User: What surface of the target does this nanobody cover? The target is a DUF1476 domain-containing protein from an unclassified Bradyrhizobium.

Target: MTTFDKREEAFEKKFALEADLKFKAEARGNRLFALWAAEQLGLTGDAAVAYAKEQLAAVFAEGGETAVIRKITGDFAAKGLNFTPDNIRIRWREFFAEALAQLKTGG

Starting nanobody: EVQLVESGGGLVQAGGSLRLSCAASGSISGIFFMGWYRQAPGKQRVVVASIASDGIIIYSNSVKGRFTISRDNAKNTVYLQMNSLKPEDTAVYYCWLFDENGDFYWGQGTQVTVSS

Expert: It covers a mostly helical face, where target Phe23, Ala27, Leu56, Ala57 and Phe60 form a nonpolar patch bordered by positively charged Arg28, Arg31 and Lys53. Mutations are always in the binder, numbered sequentially along its chain. The structures and binding effects here are computed, not measured. The starting design is the first reference.

User: Is the Ile56Ser and Phe104Trp candidate predicted to bind less or more avidly than the reference?

Expert: Much less avidly. In the reference, CDR2's Ile56 grazes target Ala57, and CDR3's Phe104 rests against target Phe23 and Lys24. Serine removes nonpolar surface and tryptophan adds bulk, but no reliable pose emerges to show which matters.

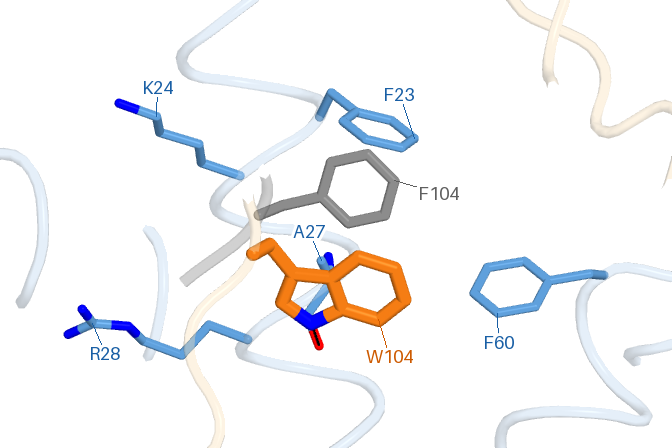
Phe104Trp near target Phe23 and Lys24, with the old side chain gray, the new one orange and target residues blue. The close-ups each come from a single predicted structure, whose polar contacts are dashed; the text goes by what most predictions agree on, which may be fewer bonds.

User: Should I expect Phe98Tyr with Phe104Trp to boost binding?

Expert: No, expect a steep decline. CDR3's Phe98 nestles among target Ala27, Arg28, Arg31, Leu56 and Phe60. A hydroxyl might be hard to bury there, though the candidate's placement is uncertain and the two mutations cannot be separated.

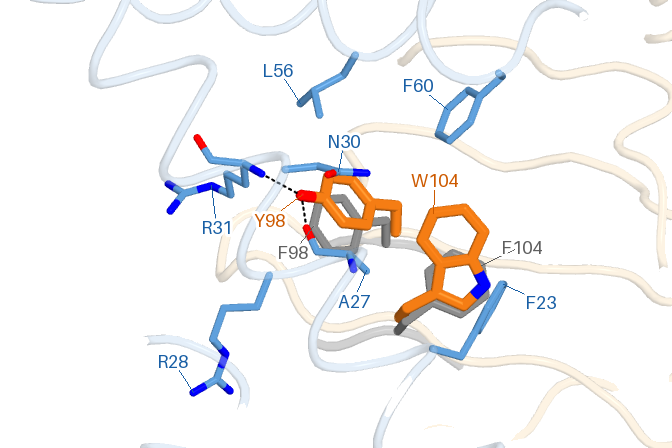
Phe98Tyr and Phe104Trp with target Phe23, Arg31 and Phe60.

User: Is it correct that Phe98Tyr with Gly102Glu outperforms the reference in predicted binding?

Expert: Incorrect; it underperforms badly. Gly102 in CDR3 brushes target Arg28 and Arg31, whose charge could suit glutamate, yet no dependable complex results. The hydroxyl at 98 or the loss of glycine's flexibility could be responsible.

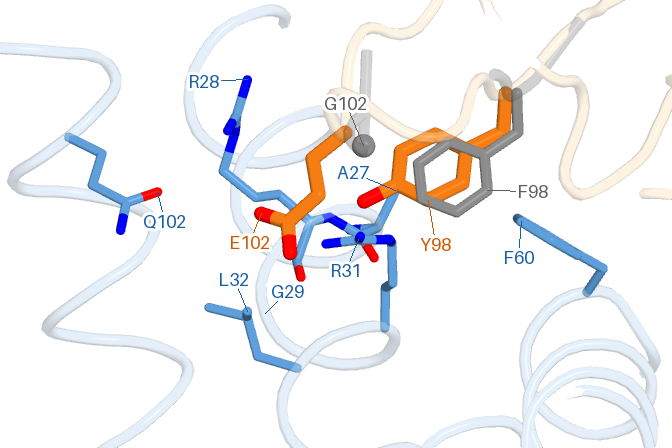
Phe98Tyr and Gly102Glu overlaid on the reference pose, near target Arg28 and Arg31.

User: Does Ile56Tyr make the modelled association less stable?

Expert: Yes, it becomes less stable. Tyrosine lies against target Ala57, which isoleucine only skims, so the contacts don't explain the decline. Isoleucine's branched shape may suit the binder's own structure better.

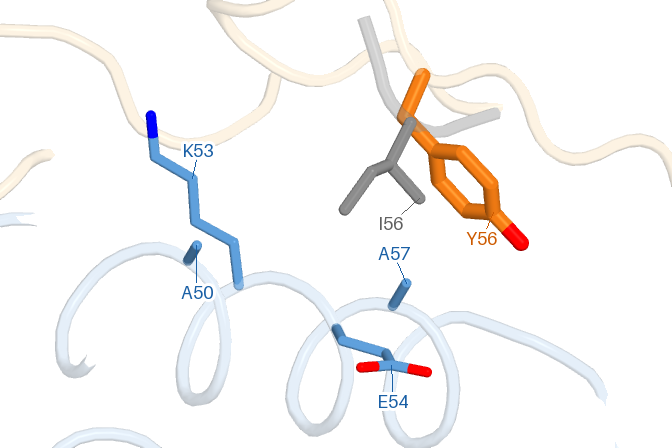
Ile56Tyr beside target Ala57.

User: Would Phe32Asp with Phe98Trp bind less or more avidly?

Expert: Far less avidly, by prediction, and without a settled pose. CDR1's Phe32 covers target Arg31, Val49, Lys53 and Leu56. Aspartate gives up that nonpolar cover, while tryptophan may crowd the space around 98.

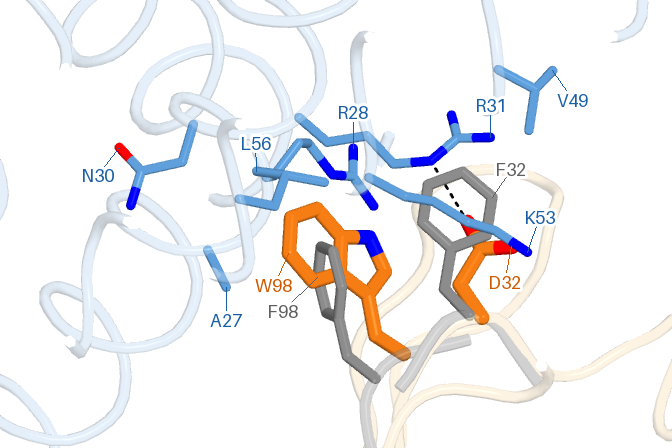
Phe32Asp and Phe98Trp near target Arg31, Lys53 and Leu56.

User: Should I expect a boost from Phe33Leu with Trp96Val?

Expert: No, expect a large drop. CDR1's Phe33 spans target Lys53, Leu56, Ala57 and Phe60, and CDR3's Trp96 also meets that Phe60. Shrinking both could leave the patch poorly covered, although the new geometry is unresolved.

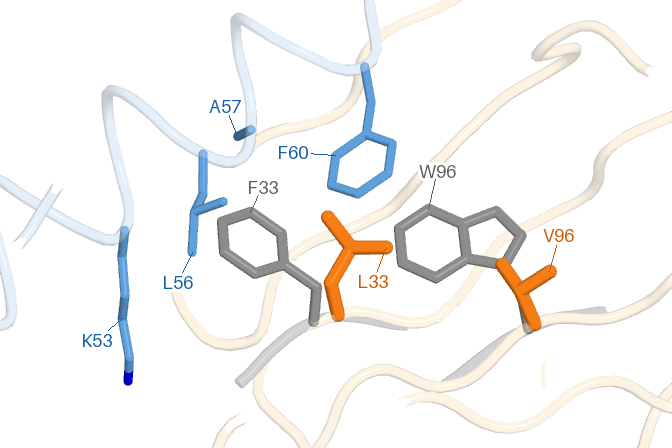
Phe33Leu and Trp96Val around target Leu56 and Phe60.

User: Am I right that Asp54Ser with Trp96Tyr beats the reference?

Expert: No, predicted binding falls far short, with no trustworthy pose. CDR2's Asp54 only just reaches target Lys53, but its charge may still help. Tyrosine also offers target Phe60 a smaller ring than tryptophan does. Either change could matter.

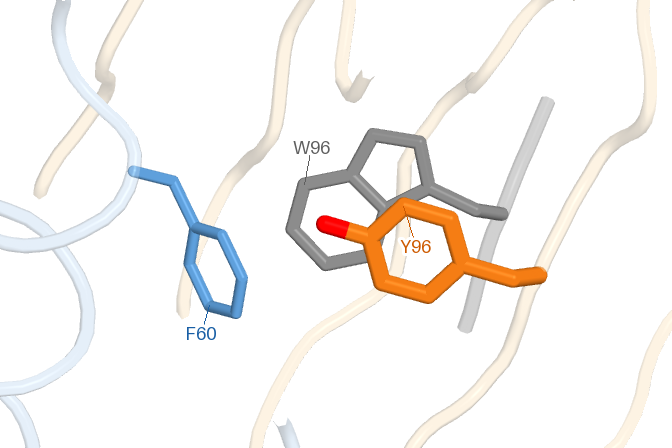
Trp96Tyr beside target Phe60.

User: Does Phe104Trp alone destabilize the association?

Expert: No, the predicted association becomes much more stable. Phenylalanine touches target Phe23 and Lys24, whereas tryptophan keeps Phe23, leaves Lys24 and reaches Ala27 and Phe60. Its broader ring apparently bridges the nonpolar patch better. This suggests that Ile56Ser and Phe98Tyr hurt the earlier pairs containing it. This candidate becomes the reference.

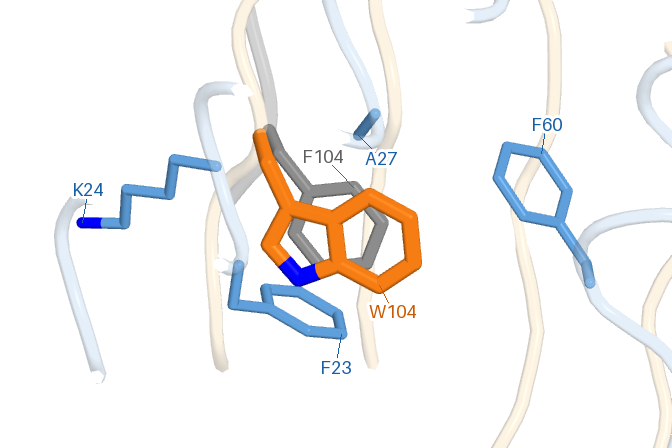
Phe104Trp among target Phe23, Lys24, Ala27 and Phe60.

User: Is Asp103Thr predicted to bind less or more avidly than this reference?

Expert: Much less avidly. CDR3's Asp103 forms a salt bridge with target Arg28, which neutral threonine cannot replace. No convincing pose remains, and since this is the only mutation, the charge pair probably helps anchor the loop.

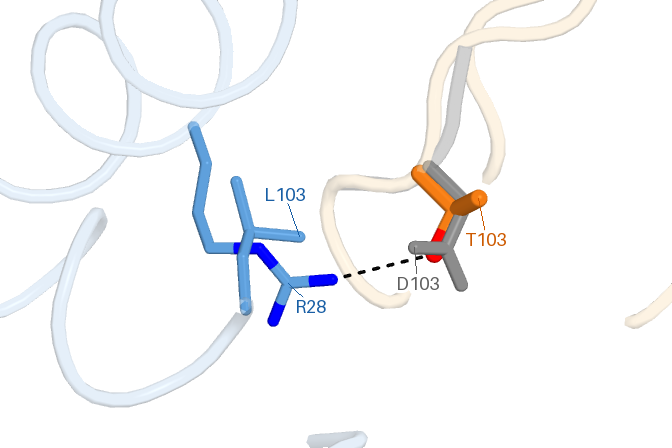
Asp103Thr near target Arg28.

User: Should I expect Phe33Trp with Ile56Val to improve binding?

Expert: No, expect a sharp decline. Tryptophan may be too large for Phe33's place against target Leu56 and Phe60, while valine trims a side chain that lightly touches target Glu54 and Ala57. With the pose undetermined, neither can be singled out.

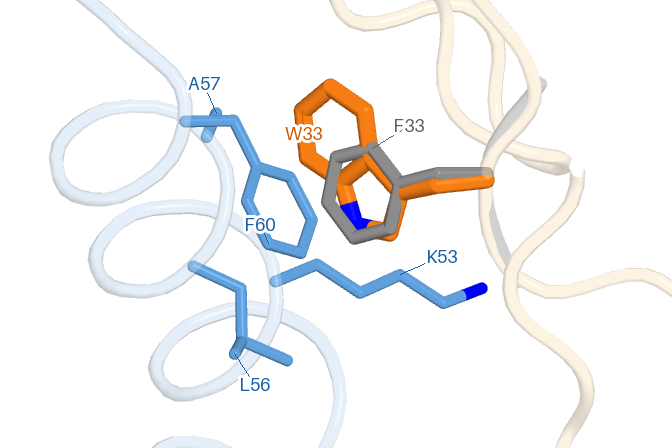
Phe33Trp overlaid on the reference pose, near target Leu56 and Phe60.

User: Is it fair to say Ile58Val with Gly102Ile outperforms the reference?

Expert: No, it is predicted to underperform greatly. In CDR2, Ile58 touches target Ala57 and Ala61, but valine keeps only Ala61. Unlike the glancing glycine, Ile102 presses against target Arg31, Leu35, Lys53 and Leu56 and makes a backbone hydrogen bond to Arg31.

The pose shifts, and binder Arg45, Glu100 and Asp103 gain salt bridges to target Asp20, Lys53 and Arg31, respectively. However, binder Phe32 loses target Arg31, and binder Phe33 loses target Lys53 and Leu56. The gains apparently cannot make up for the disturbed aromatic packing.

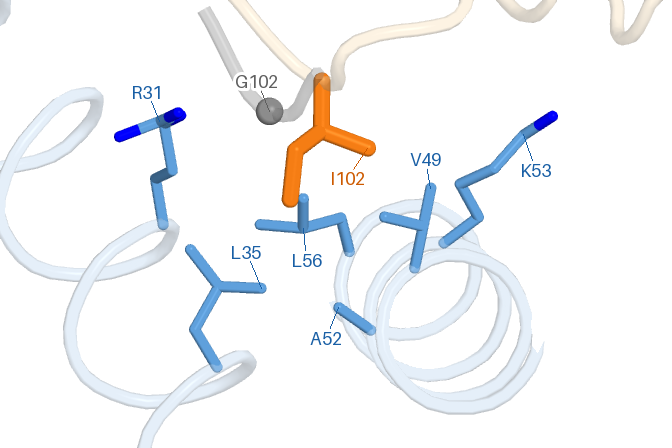
Gly102Ile near target Arg31, Leu35 and Leu56, with the old binder overlaid on the new pose.

User: Do Phe32Tyr and Ser53Asp together make the association less stable?

Expert: No, it is predicted to become more stable. In CDR2, serine's hydrogen bond to target Lys53 becomes a salt bridge from aspartate. Tyr32 keeps target Lys53 but gives up the reference's contacts with Arg31 and Leu56. The charge pair is a plausible cause, though neither mutation is tested alone. Both carry forward into the new reference.

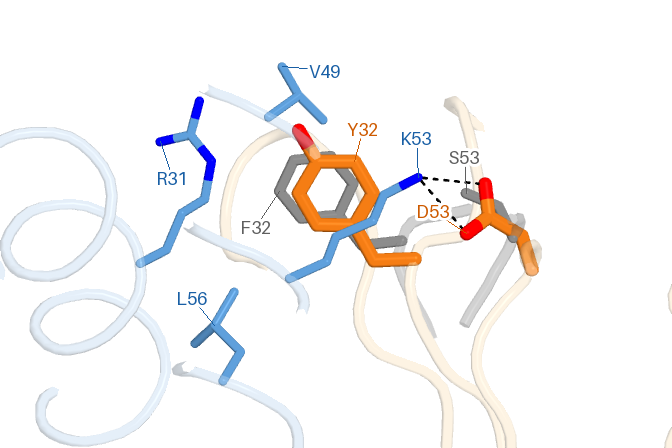
Phe32Tyr and Ser53Asp around target Lys53.

User: Does Phe33Met with Gly102Gln bind less or more avidly in the model?

Expert: Far less avidly, with no clear docking arrangement. Flexible methionine replaces a flat ring against target Leu56 and Phe60, and glutamine adds bulk near target Arg28 and Arg31. Either might upset the fit.

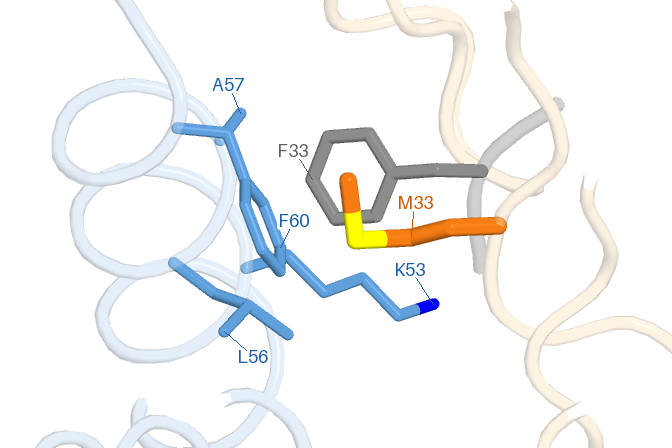
Phe33Met near target Leu56, Ala57 and Phe60.

User: Should I expect Asp53Val with Phe98Leu to strengthen binding?

Expert: No, expect a major decline. Valine cannot form the salt bridge to target Lys53, and leucine may underfill the space between target Ala27, Arg31, Leu56 and Phe60. The pose is too uncertain to apportion the loss.

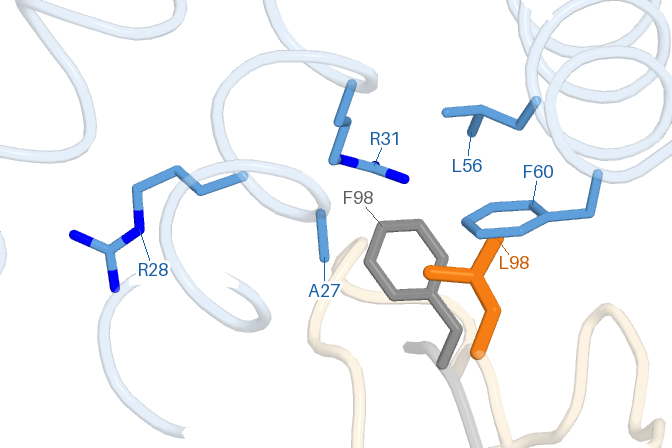
Phe98Leu among target Ala27, Arg31, Leu56 and Phe60.

User: Is it correct that Phe33Leu with Trp104Phe does better than the reference?

Expert: Incorrect; predicted binding is far poorer, and no firm pose appears. Both side chains that shrink touch target Phe60 in the reference. Reversing the helpful mutation at 104 probably contributes, and leucine at 33 may add to the cost.

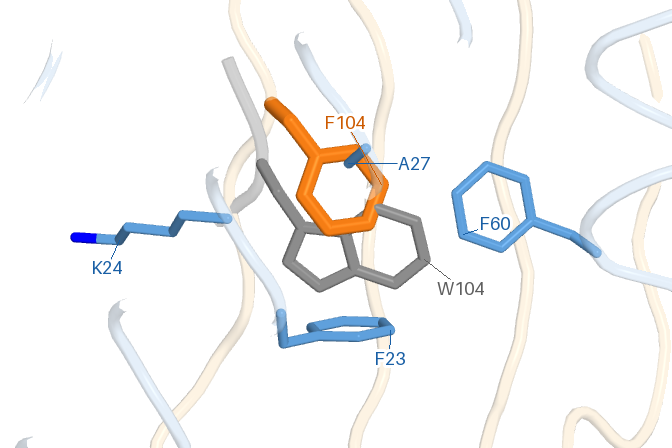
Trp104Phe near target Phe23, Ala27 and Phe60.

User: Does Tyr32Pro make the computed complex less stable?

Expert: Yes, much less stable. Tyr32 leans on target Lys53, while the proline candidate cannot be placed reliably. Proline removes the aromatic ring and restricts the backbone, so it may also distort CDR1 beside binder Phe33.

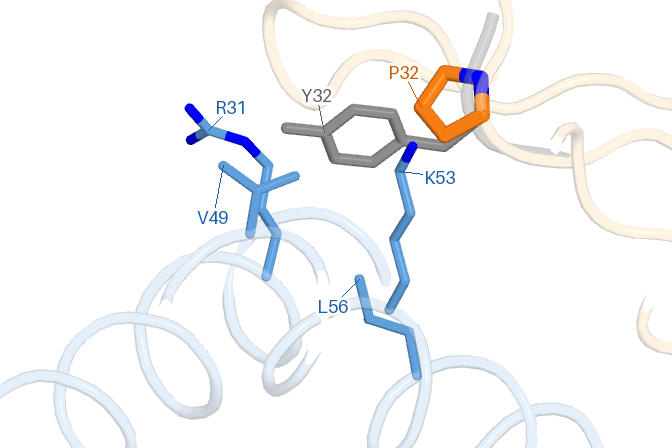
Tyr32Pro overlaid on the reference pose, near target Lys53.

User: Is Tyr32Arg with Phe33Tyr predicted to bind less or more avidly?

Expert: Much less avidly. Arginine brings positive charge toward target Lys53, and tyrosine adds a hydroxyl near target Leu56 and Phe60. Repulsion and a buried polar group are both possible, but there is no credible pose to check.

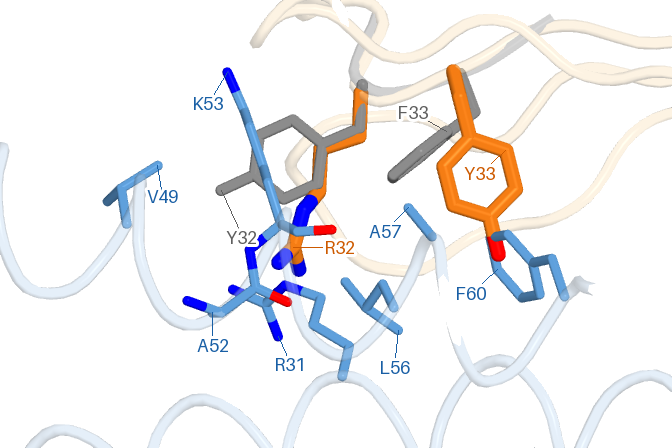
Tyr32Arg and Phe33Tyr overlaid on the reference pose, near target Lys53 and Leu56.

User: Should I expect a boost from Phe33Trp with Gly102Tyr?

Expert: No, expect a severe decline, with the binder's position unresolved. Large rings replace both the phenylalanine on the nonpolar patch and the glycine skirting target Arg28 and Arg31. Crowding at either site could explain it.

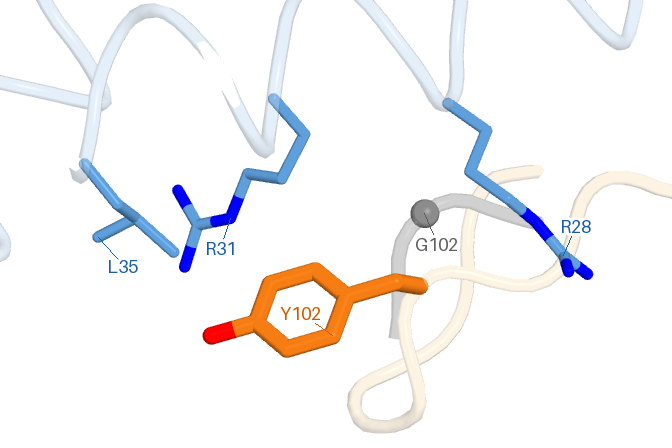
Gly102Tyr near target Arg28, Arg31 and Leu35.

User: Which design is best overall?

Expert: The one carrying Phe32Tyr, Ser53Asp and Phe104Trp. It is predicted to bind far better than the start, with a confidently modelled interface.

Final sequence: EVQLVESGGGLVQAGGSLRLSCAASGSISGIYFMGWYRQAPGKQRVVVASIADDGIIIYSNSVKGRFTISRDNAKNTVYLQMNSLKPEDTAVYYCWLFDENGDWYWGQGTQVTVSS

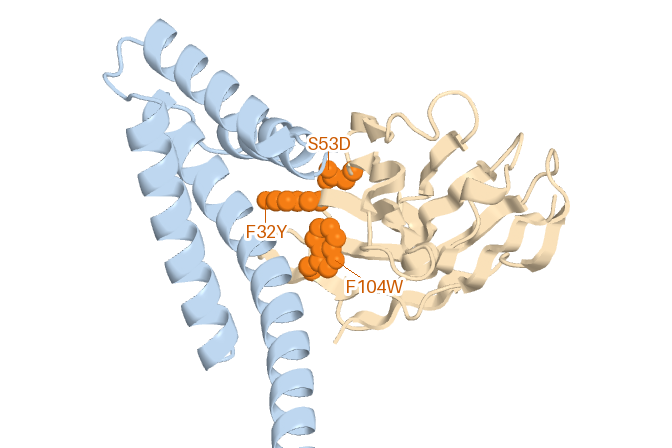
The final complex, with the target pale blue, the binder pale orange and side chains that differ from the start as orange spheres.

User: What does this target want from a binder?

Expert: The predictions favor aromatic side chains over the nonpolar patch and acidic ones at its rim. Binder Phe33, Trp96, Phe98 and Trp104 converge on target Phe60, and Trp104 joins framework Tyr37 and Trp106 against target Phe23. Binder Asp103 pairs with target Arg28, while binder Asp53 and Tyr32 engage target Lys53. The backbone of binder Glu100 hydrogen-bonds to target Arg31.

The evidence from single mutations favors tryptophan at binder position 104 and aspartate at 103, and argues against proline at 32 and tyrosine at 56. The predictions also favor keeping Phe33, Trp96, Phe98 and Gly102, although their replacements all come paired with other mutations. Avoid resizing the central rings at 33, 96 and 98, adding polar groups to them, or gaining contacts at the expense of their packing.